A glutamate on one of the target's strands sat at the center of this site, within reach of the nanobody's framework and two of its loops. The target was a PadR-type transcription regulator N-terminal domain-containing protein from the Parcubacteria group. Every structure and binding outcome here came from computation, and nothing was measured.

Target sequence: MNNDHTPLTPAVFHILLALSSEERHGYDIMKQVAKDSNNSVTMGPGTLYGSIKRMIDSGLITEVGTKLGENNKERIYYRLTAKGRKQLGAEINRYSAVVKMVKKSAPQFS

Starting nanobody: DVQLQESGGGLVQAGGSLRLSCAASGSILSLFSMGWWRQAPGKEREFVARIIGESNRRLADSVKGRFTISIDSAENTLALQMNRLKPEDTAVYYCFAFRSDNYWGQGTQVTVSS

Here is the predicted structure of the unmutated complex.
Amino acid sequence: MNNDHTPLTPAVFHILLALSSEERHGYDIMKQVAKDSNNSVTMGPGTLYGSIKRMIDSGLITEVGTKLGENNKERIYYRLTAKGRKQLGAEINRYSAVVKMVKKSAPQFS
Amino acid sequence: DVQLQESGGGLVQAGGSLRLSCAASGSILSLFSMGWWRQAPGKEREFVARIIGESNRRLADSVKGRFTISIDSAENTLALQMNRLKPEDTAVYYCFAFRSDNYWGQGTQVTVSS
């Protein structure tokens, strides 16, 4: 199941991407995903936290600490694991290969 | 809305143990995370322990090896087992839960005497 050639869903890809630059709490991840995808990938809290739970279970991300914000709102922070970084890199390479193929095989799209 | 009710606090001598429980009004398994925070007089509320789902656990460094967090899905409760208690553990302990918003209990007092 866990091999570098399995495509990531858009949600998983964008969560990994959002965490590639820094540790973030859930609401910040949600905002960054929307920003990075120009709003083509958006998720509500239920979808976001469902994805985070599954990604923790599969070892792609981990929680690294918690802070208590205004109005005693707990904010859990997340980061990529080594496995998560590897999977993100593999997916980026997959997209790069597609772009290279388009330039060769279907240049009207490049 | 999720309502949380703590129990099990009290007075205990240093070196002793207490077990805190937190009952939830809805299914505990529907929550993303639950945990415990504590607040000593004159101090800010501080993290003690958290569980995400049923198995991903984190404890504060100050309680690692002494405290254990667990979920009892049959009883629909969150538990905090506190062993080898120290006077520094004296605080009001708050149950916490998250689904799409934050929920807090009213707190239970733990007092550790020397």

Residues are numbered sequentially along each chain, rather than by an antibody scheme. That glutamate, Glu74, initially contacted the binder's Trp37, Arg50, Phe96 and Asn102. Nearby, the target's Glu63 formed salt bridges with binder Arg50 and Arg58, while a helix presented Tyr49 to binder Phe32 and Phe98. Each candidate was made from, and compared with, the parent, meaning the best design up to that point.

## Candidate 1: N102K

The predicted effect of N102K on binding was severely detrimental. In CDR3, Asn102 had rested against target Lys73 and hydrogen-bonded to the backbone of Glu74. With lysine there, no reliable binding pose emerged. Placing a positive charge beside the target's own lysine was a plausible cause.

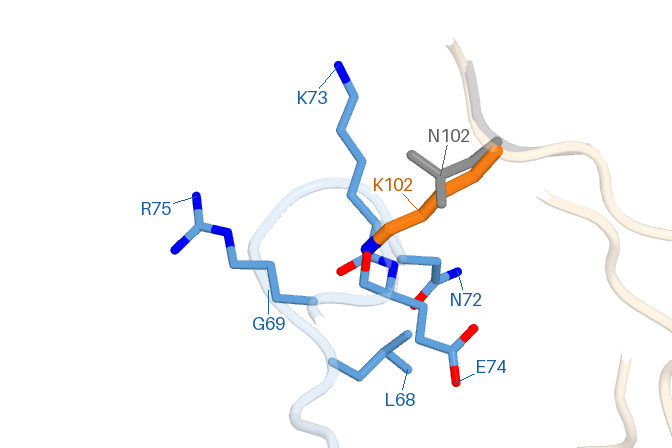
N102K overlaid on the parent's pose near target Lys73 and Glu74, with the old side chain gray, the new one orange and target residues blue. Each close-up shows one of several predicted models, with close polar atoms joined by dashes; a bond that most other predictions lack is treated as absent in the text.

## Candidate 2: F96H

Against the parent, the F96H variant won on predicted affinity. This CDR3 position touched target Glu74 both before and after, and binder Arg50 gained a hydrogen bond to target Thr66. A smaller, polar ring probably made a better neighbor for a carboxylate than phenylalanine did. This candidate became the parent.

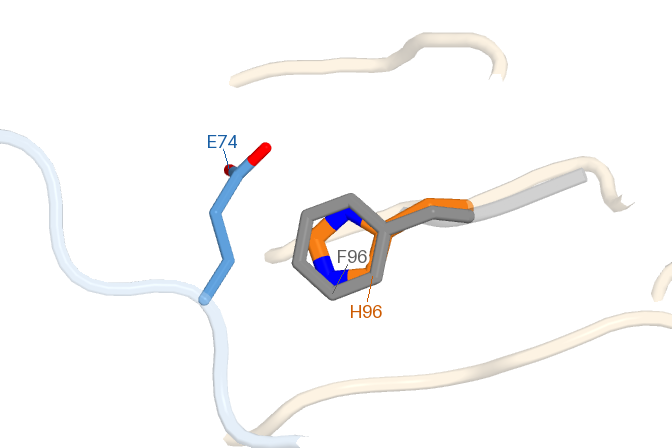
F96H beside target Glu74.

## Candidate 3: G53R+H96Y

The thing to know about G53R+H96Y was that it greatly weakened the modelled interaction. Gly53 in CDR2 had grazed target Lys53, His96 had lain against target Glu74, and the variant could not be placed confidently. Arginine may have repelled the lysine, or tyrosine may have crowded the glutamate.

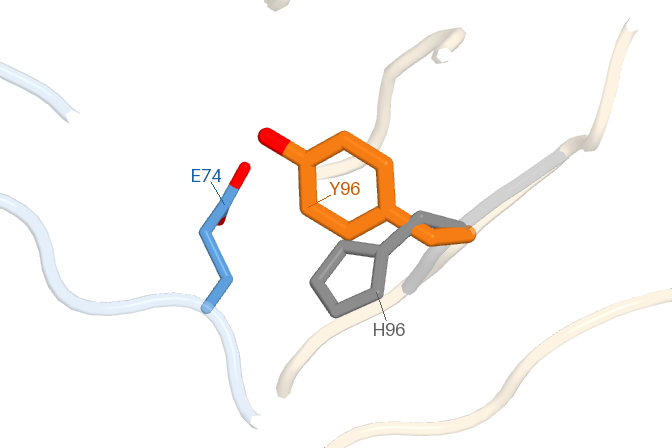
H96Y overlaid on the parent's pose at target Glu74.

## Candidate 4: G53Q+F98L

For the binder carrying G53Q+F98L, predicted association was strongly disfavored relative to the parent. Gln53 made fuller contact with target Lys53 than glycine had, and Leu98 in CDR3 kept the contact with target Tyr49. These contacts did not explain the loss, a reminder that touching more of the target need not help.

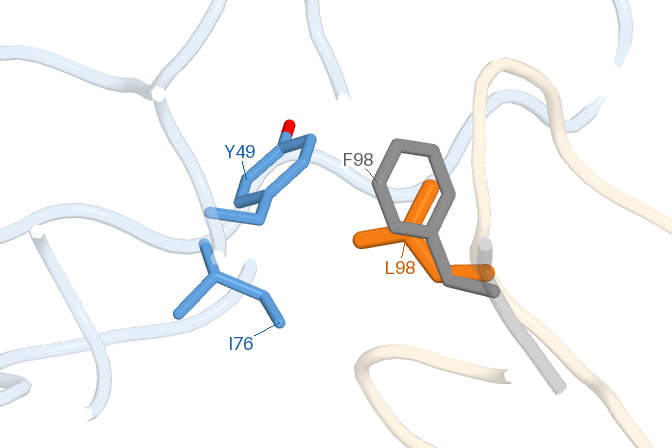
F98L near target Tyr49 and Ile76.

## Candidate 5: I52H+R58I

I52H+R58I had a sharply detrimental effect on predicted binding, leaving no dependable pose. In the parent's CDR2, Ile52 lay against target Ile56, while Arg58 held target Glu63 through a salt bridge and a backbone hydrogen bond. Isoleucine could supply neither bond, and histidine made a greasy contact more polar, so either change could have been responsible.

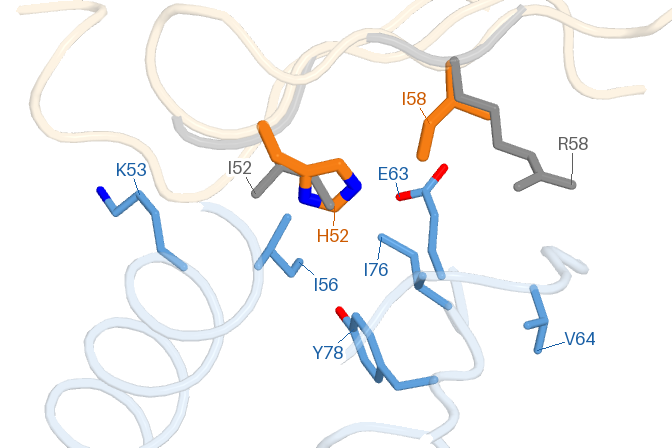
I52H+R58I overlaid on the parent's pose near target Ile56 and Glu63.

## Candidate 6: F32W

Compared with the parent, F32W lost heavily on predicted affinity. Phe32 in CDR1 had nestled among the target's Tyr49, Ile52 and Lys53, whereas tryptophan gave no convincing complex. Both side chains are aromatic, so the larger double ring probably failed to fit this patch of helix.

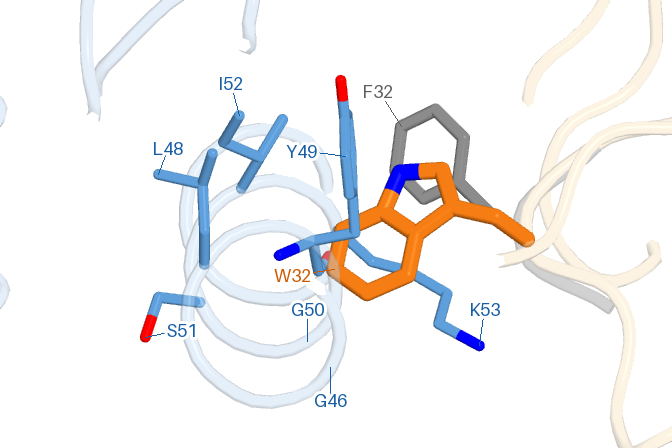
F32W overlaid on the parent's pose near target Tyr49, Ile52 and Lys53.

## Candidate 7: R50I

The main point about R50I was that it badly weakened the computed interaction. Arg50 in CDR2 had bridged the target's Glu63 and Glu74, hydrogen-bonded to Thr66 and leaned on Ile76. Isoleucine yielded no trustworthy pose, presumably because a short hydrocarbon could not reach and pair with the two acids.

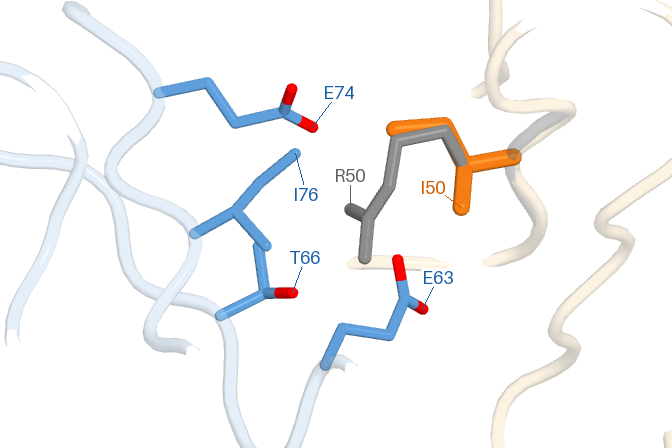
R50I overlaid on the parent's pose near target Glu63, Glu74 and Ile76.

## Candidate 8: S55K+F98I

With S55K+F98I, predicted association was favored over the parent. Lys55 in CDR2 only brushed target Asp57, as serine had, and Ile98 stayed against target Tyr49. Binder Asp101 gained a salt bridge to target Lys73, although the hydrogen bonds from Trp37 to target Glu74 and from Arg50 to target Thr66 disappeared. Attraction to Asp57 or a resettled CDR3 might have helped, but neither change was tested alone. Both were carried forward.

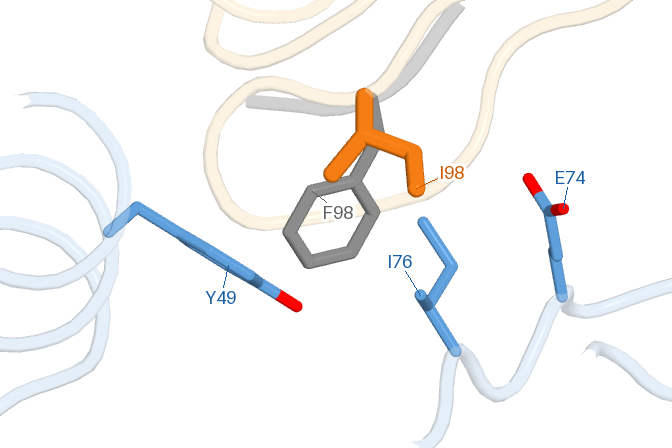
F98I near target Tyr49, Glu74 and Ile76.

## Candidate 9: H96F+N102M

The effect of H96F+N102M on modelled binding was highly detrimental, and the pose became uncertain. His96 had touched target Glu74, and Asn102 had bonded to its backbone. The pair undid the earlier histidine change and removed an amide, probably leaving this polar stretch of the target with poorer partners.

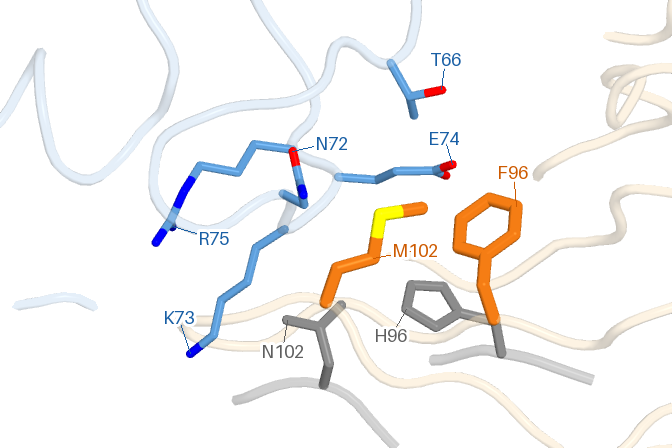
H96F+N102M near target Lys73 and Glu74.

## Candidate 10: S100T

Against the parent, S100T roughly tied on predicted affinity. Ser100 in CDR3 had skimmed target Pro45 and Tyr49, and threonine, with its extra methyl group, settled onto Pro45. Binder Glu54 and Arg58 also gained backbone-mediated hydrogen bonds to target Asp57 and Val64, respectively. These additions brought no clear benefit, and the parent stayed.

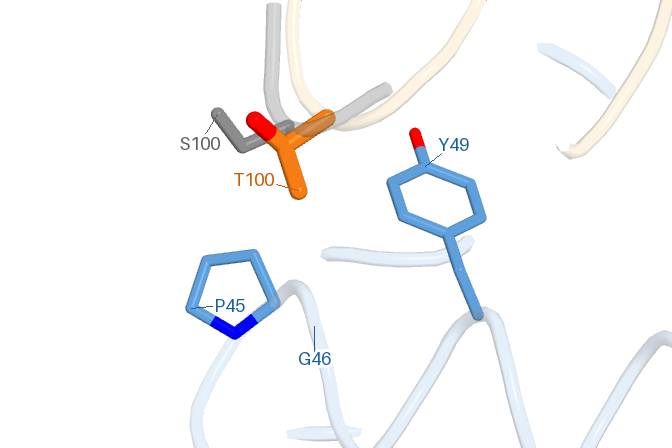
S100T near target Pro45, Gly46 and Tyr49.

## Candidate 11: N56H+N102Q

The thing to note about N56H+N102Q was that it strengthened the predicted interaction. His56 in CDR2 lay on target Ile56, as asparagine had. Gln102 kept the contact with target Lys73 and the bond to the Glu74 backbone, and now also packed against Glu74, to which binder His96 gained a hydrogen bond. The longer amide may have fitted better, though His56 could share the credit. This became the new parent.

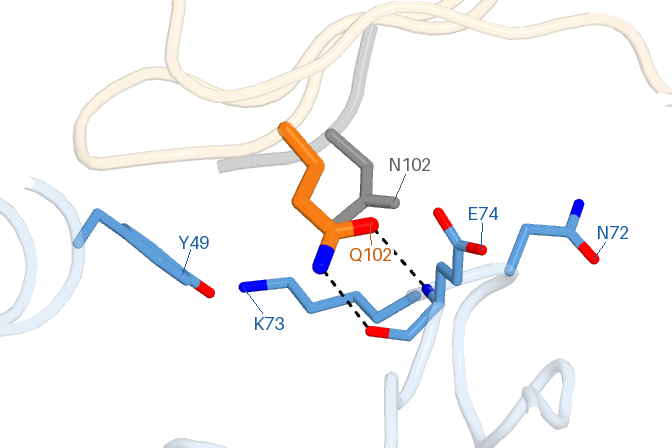
N102Q near target Asn72, Lys73 and Glu74.

## Candidate 12: F32I+S33Y

For the F32I+S33Y binder, computed association was heavily disfavored, with no credible pose. Phe32 had covered the target's Tyr49, Ile52 and Lys53, while its CDR1 neighbor Ser33 scarcely reached target Ile76. Isoleucine may have underfilled the first site, or tyrosine overfilled the second.

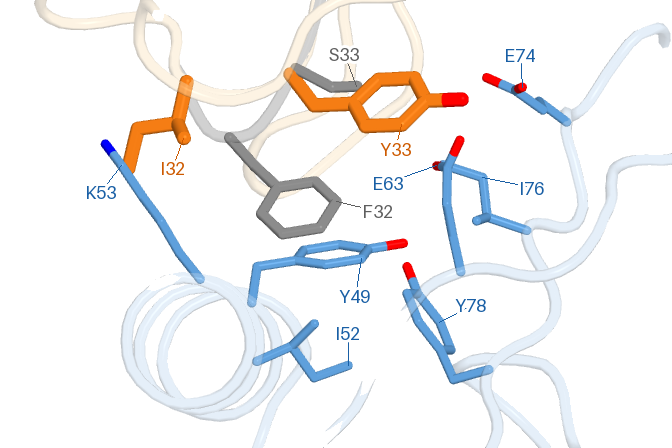
F32I+S33Y overlaid on the parent's pose near target Tyr49, Ile52 and Ile76.

## Candidate 13: R58I+I98V

The predicted effect of R58I+I98V was strongly detrimental, and no clear binding mode remained. The changes removed Arg58's salt bridge and hydrogen bond to target Glu63 and shortened the side chain on target Tyr49. Both candidates containing R58I had now fared badly, which cast suspicion on losing the arginine without isolating it.

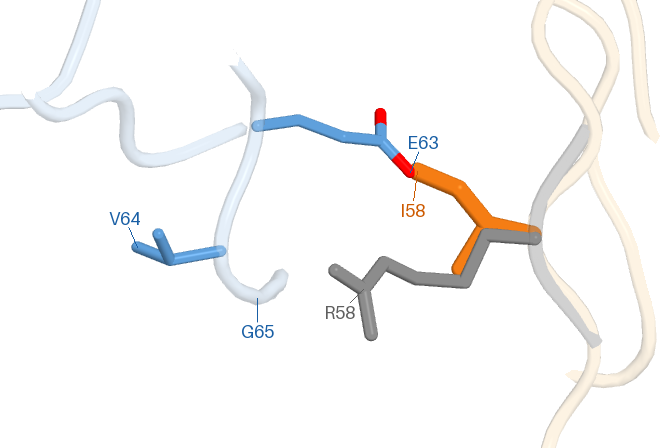
R58I overlaid on the parent's pose near target Glu63 and Val64.

## Candidate 14: S100M+D101Y

Set against the parent, S100M+D101Y lost by a wide margin on predicted affinity. Ser100 had lightly touched the target's Pro45, Gly46 and Tyr49, and Asp101 had paired with its Lys73. The variant lacked a reliable pose, perhaps through losing that salt bridge or adding two bulky side chains to CDR3.

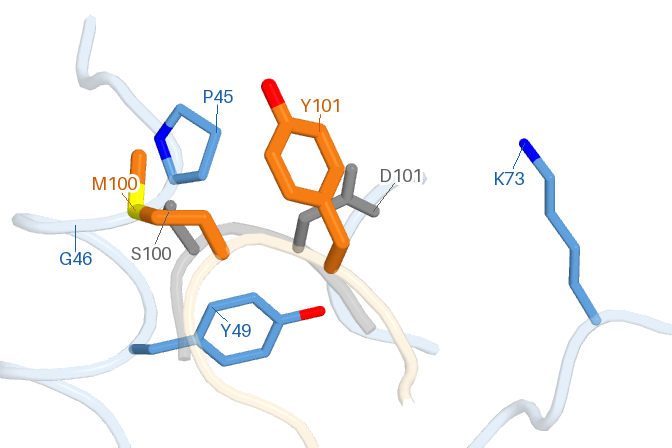
S100M+D101Y near target Pro45, Tyr49 and Lys73.

## Candidate 15: I98L+Q102N

What mattered about I98L+Q102N was that it weakened the modelled interaction. Leu98 still touched target Tyr49. Asn102 retained its contact with target Lys73 and its backbone hydrogen bond, but lost glutamine's packing against Glu74. That was consistent with a benefit from the longer amide, although leucine's different branching could also have contributed.

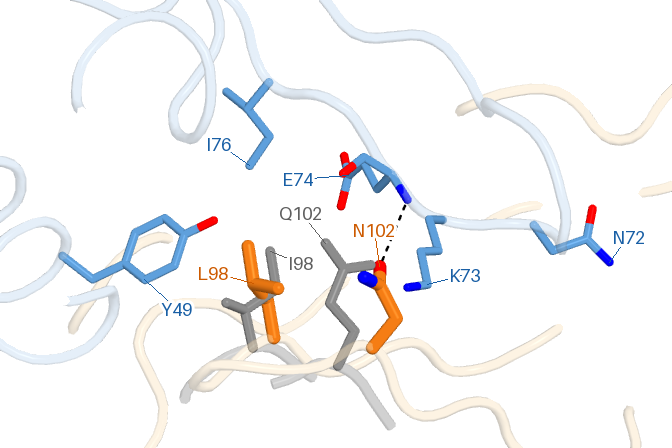
I98L+Q102N near target Tyr49, Lys73 and Glu74.

## Candidate 16: R50K

For the binder carrying R50K, predicted association was far less favorable than for the parent. Arg50 had paired with both target Glu63 and Glu74, and lysine gave no confident placement despite keeping the charge. Together with R50I, this suggested that spanning the two acids took arginine's reach and broad guanidinium group.

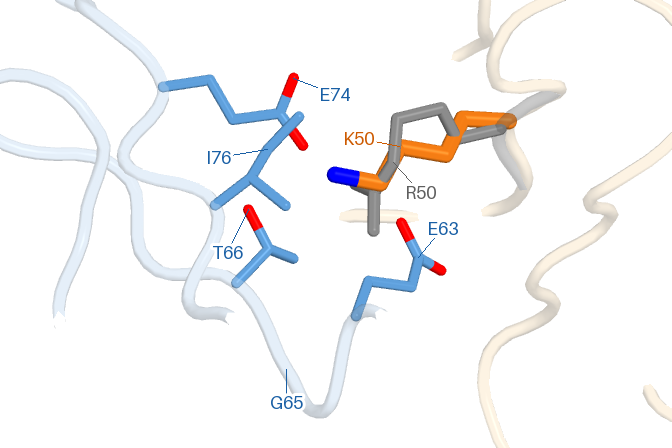
R50K overlaid on the parent's pose near target Glu63 and Glu74.

## Candidate 17: G53D

The effect of G53D on computed binding was very detrimental. Where glycine had just touched target Lys53, aspartate put a negative charge near target Asp57, and binder Ile52 shifted from target Ile56 to Lys53. Repulsion probably contributed. Since the pairs containing arginine or glutamine here also did poorly, the position may more generally have needed glycine's small size or flexibility.

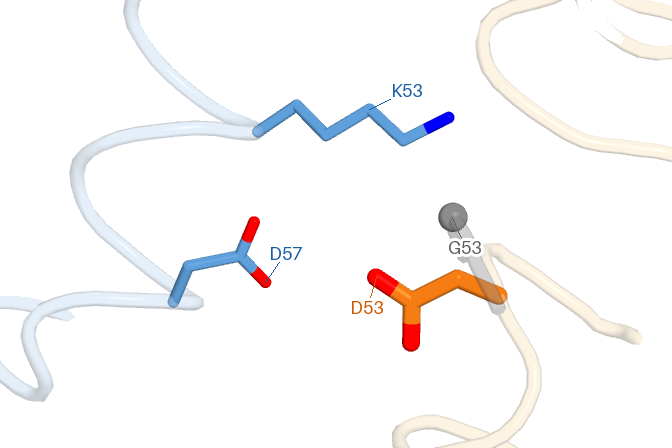
G53D near target Lys53 and Asp57.

## Candidate 18: R99K+S100T

Against the parent, R99K+S100T was about level on predicted affinity. Position 99 in CDR3 remained at the fringe of target Tyr49, and position 100 still only skirted the target's Pro45, Gly46 and Tyr49. Such conservative changes at the rim apparently mattered little, and neither was kept.

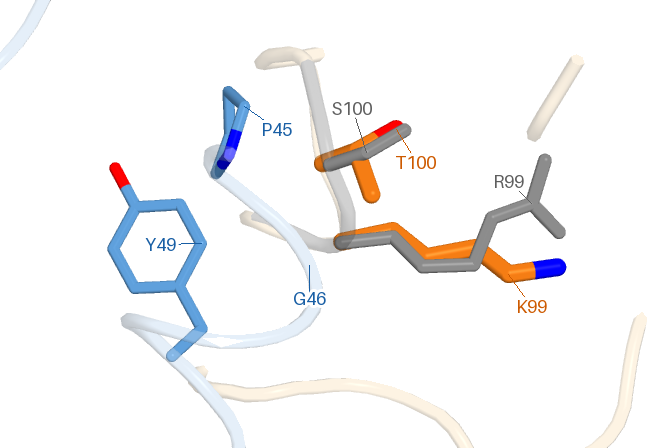
R99K+S100T near target Pro45, Gly46 and Tyr49.

## Candidate 19: E54D+S100T

The thing to know about E54D+S100T was that it left the predicted interaction essentially alone. Neither acid at CDR2 position 54 made lasting contact with the target. Thr100 rested on target Pro45 more fully than serine had, again without evident gain, so the parent was retained.

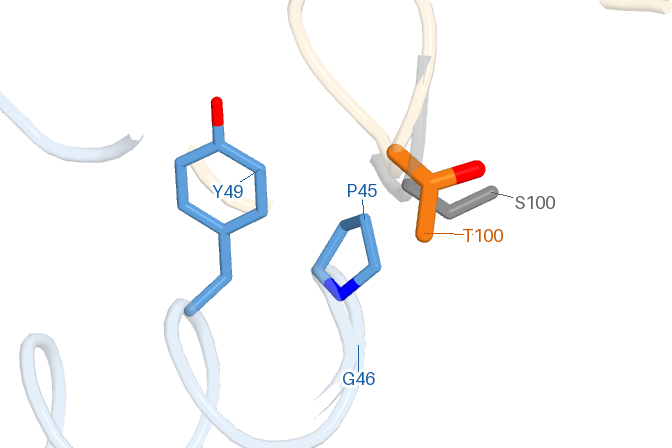
S100T beside target Pro45, Gly46 and Tyr49.

## What the target asked of a binder

The best design was candidate 11, carrying S55K+N56H+F96H+F98I+N102Q. It was predicted to bind far better than the starting nanobody, with moderate confidence in the modelled interface.

Final nanobody: DVQLQESGGGLVQAGGSLRLSCAASGSILSLFSMGWWRQAPGKEREFVARIIGEKHRRLADSVKGRFTISIDSAENTLALQMNRLKPEDTAVYYCHAIRSDQYWGQGTQVTVSS

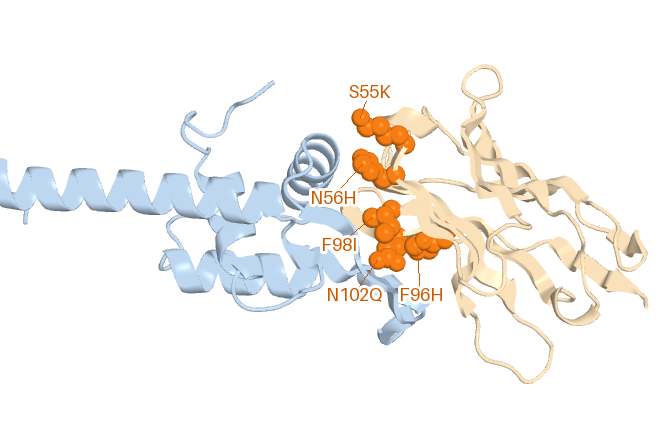
The final complex, with the target pale blue, the binder pale orange and side chains that differ from the start as orange spheres.

On the target's strands, the predictions favored polar partners of a precise shape: Arg50 between target Glu63 and Glu74, Arg58 on Glu63, and His96 and an amide at 102 around Glu74. The best design used glutamine at 102 and paired Asp101 with target Lys73. Framework residues Trp37, Arg45, Phe47 and Trp104 covered the target's Thr66, Leu68 and Asn72, but were never varied.

On the helical side, the predictions favored keeping Phe32 against the target's Tyr49, Ile52 and Lys53, along with glycine at binder position 53. Ile98 met target Tyr49, binder Ile52 and His56 met target Ile56, and Lys55 lay near target Asp57, though none of these four was tested singly. Binder positions 54, 99 and 100 tolerated conservative changes.

The predictions argued against replacing Arg50, even with lysine, enlarging Phe32, or giving position 53 a side chain. They also disfavored like charges facing target Lys73 or Asp57 and, less certainly, the loss of Arg58 or Asp101.